# Fitting a nanobody to a helical face of a blue-light sensor

Alanine-rich helix offers a binder only shallow nonpolar surface, and on this target it is bordered by polar groups and charges of both signs. The chemical problem is to cover that surface while finding partners for its borders. The target is a BLUF (blue-light sensing using FAD) protein from Terriglobus, possibly a single domain of it.

Target sequence: MEYRLIYCSRNRIEGSEQQIAEEIEKILISSRRNNEQHNITGALLFNGLAFAQVLEGPRAAVEAIYATICEDNRNSHNVLLETGDIAKRDFARWSMAYSGPDSNGHLYEHLKLADVETDGAGVAKRVLDLLKSVVHAHV

Starting nanobody: QVQLVESGGGLVQAGGSLRLSCAASGSPVSDYFIGWYRQAPGKQRELVAAISRRGSLIYADSVKGRFTLSRDNAKNTVYLQMNSLKPEDTAVYYCNVVGNPDYWGQGTQVTVSS

Modelled complex:
Amino acid sequence: MEYRLIYCSRNRIEGSEQQIAEEIEKILISSRRNNEQHNITGALLFNGLAFAQVLEGPRAAVEAIYATICEDNRNSHNVLLETGDIAKRDFARWSMAYSGPDSNGHLYEHLKLADVETDGAGVAKRVLDLLKSVVHAHV
Amino acid sequence: QVQLVESGGGLVQAGGSLRLSCAASGSPVSDYFIGWYRQAPGKQRELVAAISRRGSLIYADSVKGRFTLSRDNAKNTVYLQMNSLKPEDTAVYYCNVVGNPDYWGQGTQVTVSS
């Protein structure tokens, strides 16, 4: 049984753009190694102000990772956009694909926290579509 | 830096019970998100249950209603109470910090006979 979880949150990593990028790289290295061990796949979008992420895999493993994210001081205001059983993974080839501010130009500016509070379902669809575009664009 | 040691495994008949202990040293166990994992021969290691630093509980669907995770901060230990054991629960059980890819202990063997 495959499980999918999508969330967004506010960035709380402080520092220069370079310091933030270095902290993101540490997160990615650790997440990729952990995800490989626990059959988790997914993608992370970061636009400088906010995170959006999809995680796919065994339900308990995905829920445990999300709980660590919710308790992590590097982000806040976590909003769960989608959870549920899925027949097939969309991100199966990536332990964690990544799109950051340098690589996502204007196309990824659609992720806004205000929209999440007023149109959660619409934001979830846009976030999923953006995350899919990250992994489909240059496979 | 926390060190975690698993204990409490053994041989038990189906329907029986065991309690596993994850004893922490070097740091308070409540500073860590602790998970119990299991690995049967030829299978990938899977999360069974986890307790967050704030006390939130997570269980795999296969063990819900049968296994109970608790934390005793005075003893610096996380317990996994396993009831209504099935042969499918046979595995080596490990405790670890959730999200830590780099350290796995020796584990404790649980064998459930039919």

Structures and changes in binding are all computed, not measured. Numbering is sequential along each chain rather than by an antibody scheme. Each design makes replacements in the incumbent, the best nanobody so far, and is compared with it.

## The binding loops and the helical face

Q: Does combining Ser56 to Leu with Pro101 to Ala improve binding?

A: Yes, predicted binding improves. In CDR2, Leu56 grazes target Ala67, where serine has no steady contact. In CDR3, Ala101 rests against target Gln37, without proline's packing on target Arg33 or its backbone hydrogen bond to Gln37. Neither replacement can take sole credit, and both enter the incumbent.

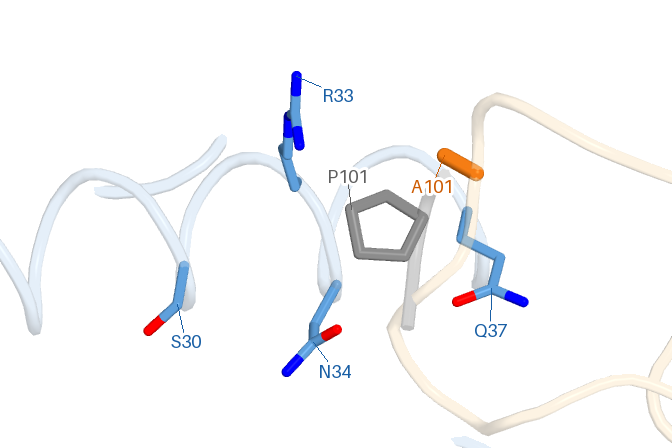
Pro101 to Ala near target Arg33 and Gln37, with the old side chain gray, the new one orange and target residues blue. These views use one predicted model apiece and draw its polar contacts as dashes; the text counts only contacts that most of the models share.

Q: Suppose Phe33 to Val is swapped into CDR1. Is that an upgrade?

A: Yes, a predicted upgrade. Phenylalanine spans target Ala64, Ala67 and Thr68, while valine keeps only Thr68. However, binder Leu47 gains packing on target Ala61, and binder Val98 on target Ala64 and Ile65. The smaller side chain may let its neighbors settle closer. Val33 is carried forward.

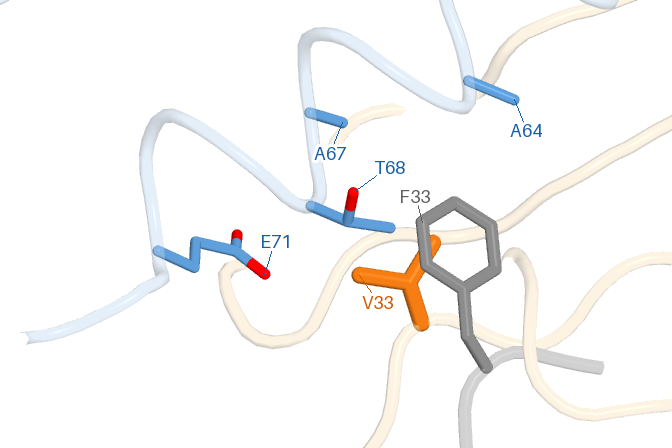
Phe33 to Val beside target Ala64, Ala67 and Thr68.

## CDR2 and target Glu71

Q: Does Ser52 to Arg hurt binding?

A: Yes, predicted binding suffers badly. Serine hydrogen-bonds to target Glu71, whereas arginine forms a salt bridge with it and lies against target Ala67. These attractive contacts do not explain the loss, though the position may lack room for a long side chain.

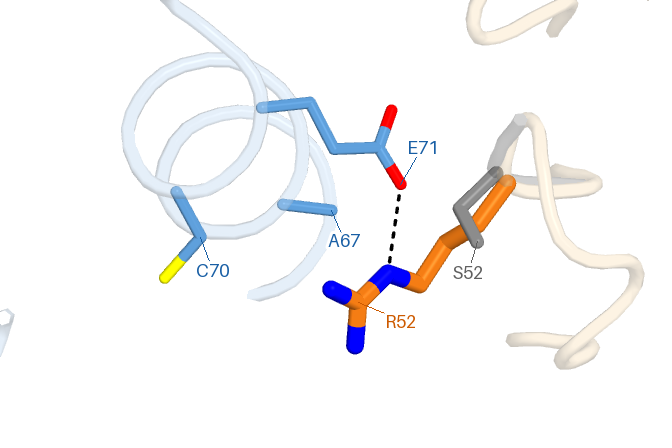
Ser52 to Arg near target Ala67 and Glu71.

Q: Is binding enhanced by Arg54 to Asn?

A: No, it is essentially unaltered in the prediction. Asparagine only brushes target Glu71, losing arginine's backbone hydrogen bond, and binder Ser52 loses its bond too. New hydrogen bonds from binder Tyr37 to target His38 and binder Gly99 to target Asn34 may compensate. Arg54 stays.

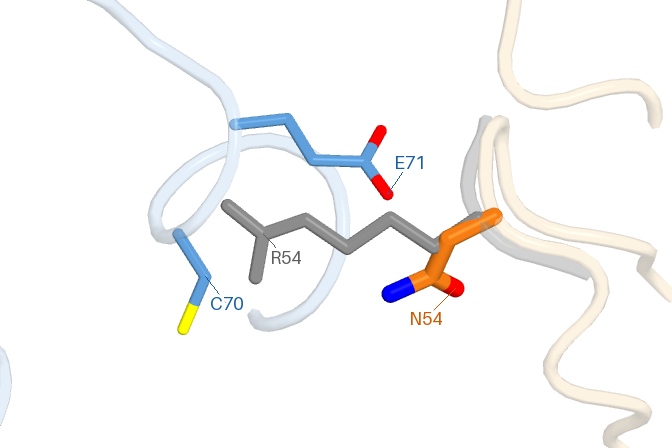
Arg54 to Asn near target Cys70 and Glu71.

## CDR3 and target Thr68

Q: Is binding gained or reduced with Gly99 to Glu?

A: Gained, by prediction. Glycine barely reaches target Asn34 and Ile65, while glutamate packs against target Thr68, despite the like charge of target Asp72 nearby. Binder Arg53 also gains a salt bridge to target Glu71, so the benefit may extend beyond local packing. Glu99 joins the incumbent.

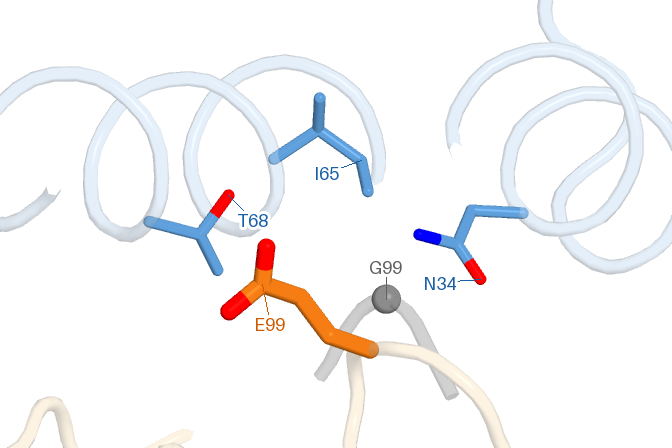
Gly99 to Glu among target Asn34, Ile65 and Thr68.

Q: Does Glu99 to Asp improve on the incumbent?

A: No, computed binding is on a par. The shorter acid keeps the Thr68 packing, avoids target Asp72 and adds a backbone hydrogen bond to target Asn34. Either acid seems to fit, and Glu99 stays.

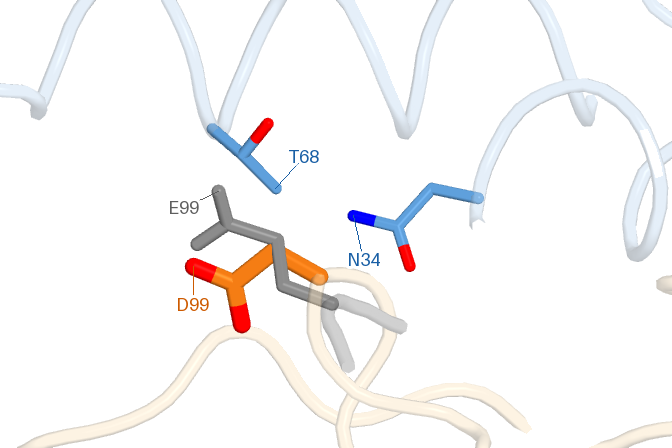
Glu99 to Asp beside target Asn34 and Thr68.

## The alanine patch and its borders

Q: Would Ala50 to Phe with Asn100 to Ser be an upgrade?

A: No, a predicted downgrade. Alanine scarcely meets target Ala64, while phenylalanine covers target Glu63, Ala64 and Ala67. Yet binder Ile58 loses packing on target Ala60 and Ala64, and binder Asp61 loses its salt bridge to target Arg59. The ring may displace its neighbors, but Ser100 also loses asparagine's backbone bond to target Asn34, so the cause is uncertain.

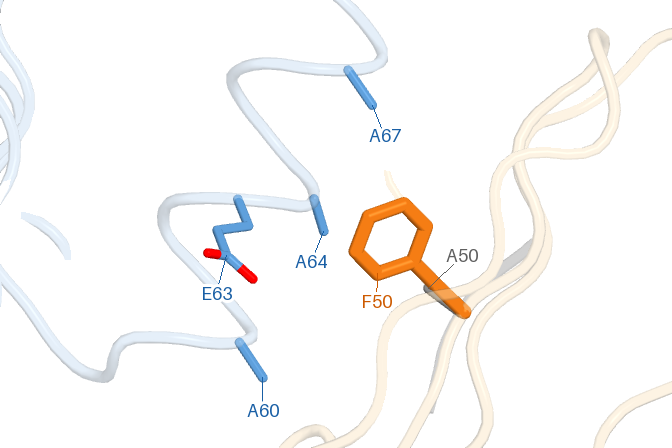
Ala50 to Phe against target Glu63, Ala64 and Ala67.

Q: Does Val33 to Asn with Ser52 to Lys hurt binding?

A: Yes, severely in the prediction. No reliable binding arrangement emerges, so new contacts cannot be assigned. The pair removes both valine's nonpolar contact with target Thr68 and serine's small hydroxyl beside target Glu71, and either could matter.

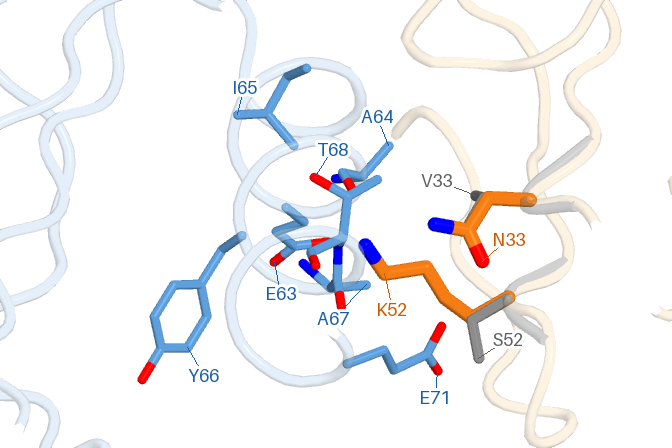
Val33 to Asn and Ser52 to Lys, laid onto the earlier design's pose near target Thr68 and Glu71.

Q: Is binding enhanced by Val98 to Gln with Glu99 to Arg?

A: No, predicted binding is greatly diminished. Gln98 keeps valine's contacts with target Ala64 and Thr68 and adds Ile65. Arg99 leaves Thr68 to hydrogen-bond with target Ser31 and Asn34. Burying a polar amide on nonpolar surface may be costly, as may replacing the acid, but the effects cannot be separated.

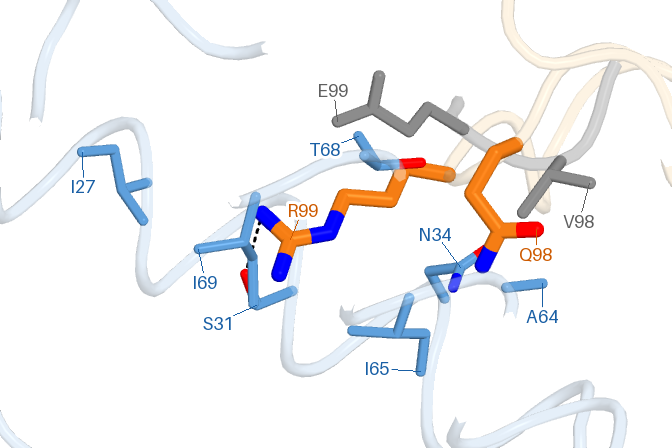
Val98 to Gln and Glu99 to Arg among target Ser31, Asn34, Ala64 and Thr68.

## CDR2 along target Ala67 and Glu71

Q: Is binding gained or reduced with Ser52 to Arg plus Arg54 to Gly?

A: Sharply reduced, as modelled. Both original residues contact target Glu71, and the new design has no dependable placement. Arg52 alone already fares badly, and removing the nearby arginine does not rescue it.

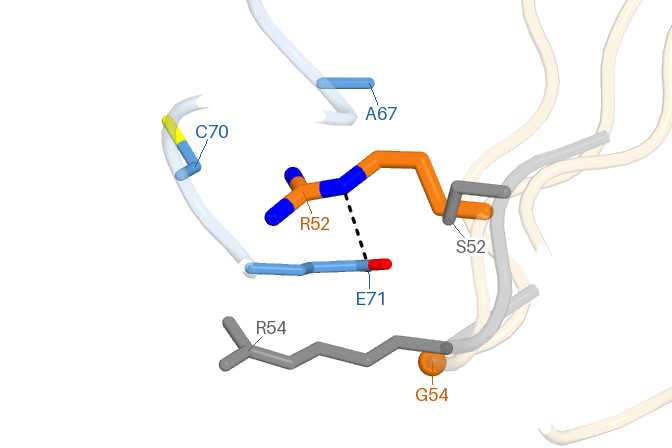
Ser52 to Arg and Arg54 to Gly near target Ala67 and Glu71.

Q: Does Leu56 to His improve binding?

A: No, predicted binding is comparable. Leucine only skims target Ala67 and histidine makes no lasting contact, suggesting a peripheral position. Leu56 stays.

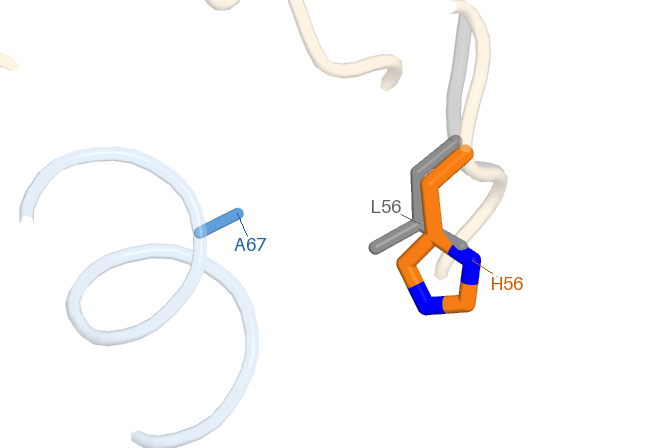
Leu56 to His near target Ala67.

Q: Suppose Ala50 to Leu and Ser52 to Gly go in together. Is that an upgrade?

A: No, a steep predicted downgrade, with no trustworthy model of the complex. Leucine adds bulk where alanine just reaches target Ala64. Glycine removes the hydroxyl that bonds to target Glu71 and may loosen the loop. Either could be responsible.

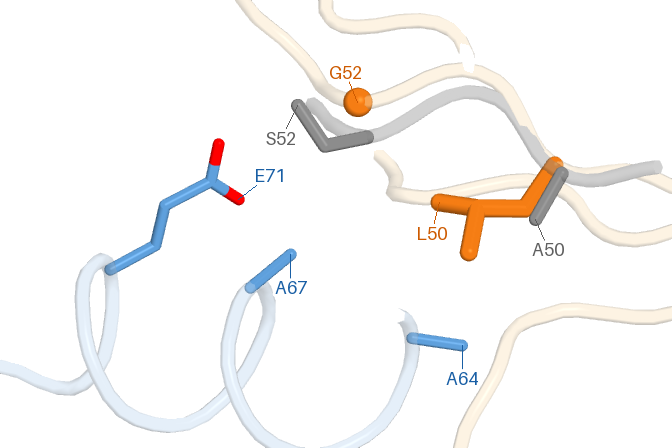
Ala50 to Leu and Ser52 to Gly near target Ala64 and Glu71.

Q: Does Arg54 to Lys hurt binding?

A: No, computed binding is essentially unchanged. Lysine preserves both the packing and the backbone hydrogen bond to target Glu71, neither of which needs arginine's guanidinium group. The incumbent stands.

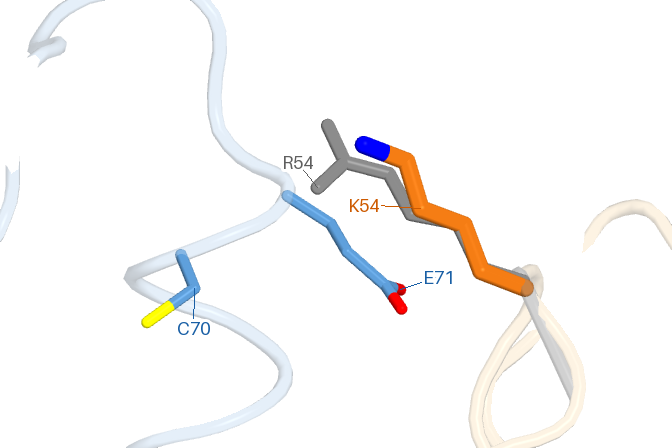
Arg54 to Lys beside target Cys70 and Glu71.

## The polar rim

Q: Is binding enhanced by Asp31 to Glu with Asn100 to Asp?

A: No, it is predicted to be about the same. Neither acid at binder position 31 steadily touches the target. Asp100 trades a backbone hydrogen bond to target Asn34 for a salt bridge with target Arg33, which may earn little where water competes. Neither replacement is kept.

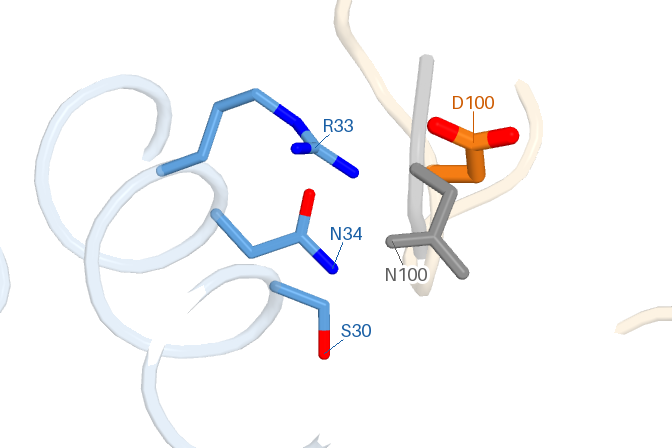
Asn100 to Asp near target Arg33 and Asn34.

Q: Is binding gained or reduced with Glu99 to Tyr?

A: Reduced, in the prediction. Tyrosine keeps the Thr68 contact, packs on target Asn34 and hydrogen-bonds to target Ser31. Across the interface, though, target Glu71 loses its salt bridge with binder Arg53 and its contacts with binder Arg54. The ring may shift the nanobody enough to disturb CDR2.

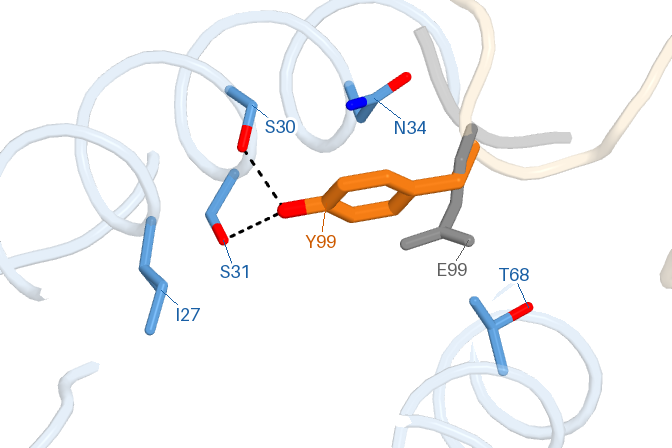
Glu99 to Tyr among target Ser31, Asn34 and Thr68.

Q: Does Arg54 to Tyr with Leu56 to Phe improve binding?

A: No, predicted binding declines. Tyr54 still lies against target Glu71 but loses the backbone hydrogen bond, and Phe56 loses leucine's light touch on target Ala67. Since Asn54 and His56 tolerate similar losses, these contacts alone do not explain the decline.

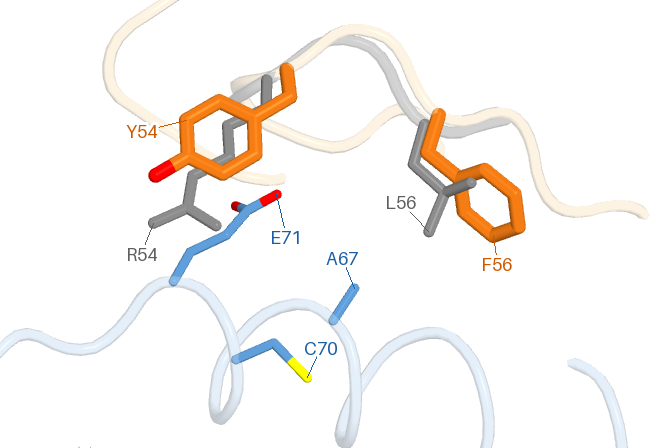
Arg54 to Tyr and Leu56 to Phe near target Ala67 and Glu71.

## What the target asks of a binder

The best design carries Phe33 to Val, Ser56 to Leu, Gly99 to Glu and Pro101 to Ala. It is predicted to bind far better than the start, with a confidently modelled interface.

Final nanobody: QVQLVESGGGLVQAGGSLRLSCAASGSPVSDYVIGWYRQAPGKQRELVAAISRRGLLIYADSVKGRFTLSRDNAKNTVYLQMNSLKPEDTAVYYCNVVENADYWGQGTQVTVSS

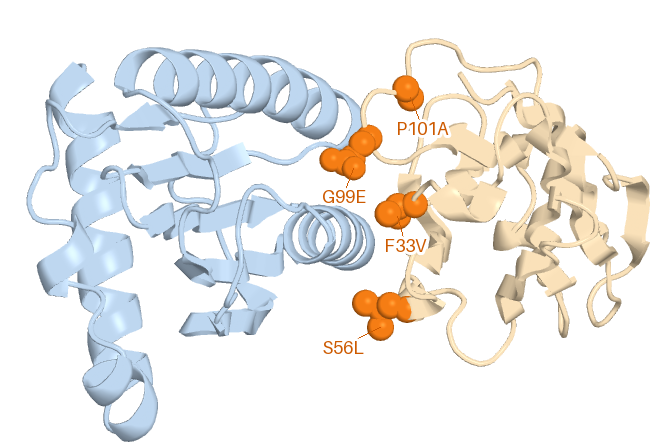
The whole final complex, with the target pale blue, the binder pale orange and side chains that differ from the start as orange spheres.

The predictions favor aliphatic side chains over the target's helical face from Ala60 to Thr68, supplied by binder Val33, Leu47, Ile58 and Val98. Beside Thr68, binder position 99 does best with glutamate or aspartate.

Polar partners line the borders. Binder Ser52, Arg53 and Arg54 surround target Glu71, and binder Asp61 pairs with target Arg59. Binder Tyr37, Asn100 and Ala101 hydrogen-bond to target His38, Asn34 and Gln37 respectively, the latter pair through backbone bonds. There is some latitude, with lysine or asparagine tolerated at binder position 54 and histidine at 56.

The predictions argue against arginine at binder position 52 and tyrosine at 99. Every design that replaces Ser52 fares far worse. Bulk at 50, polar residues at 33 or 98, and aromatic rings at both 54 and 56 are also suspect, though seen only in paired replacements. On this shallow surface, an added contact appears worthwhile only if the rest of the interface stays well seated.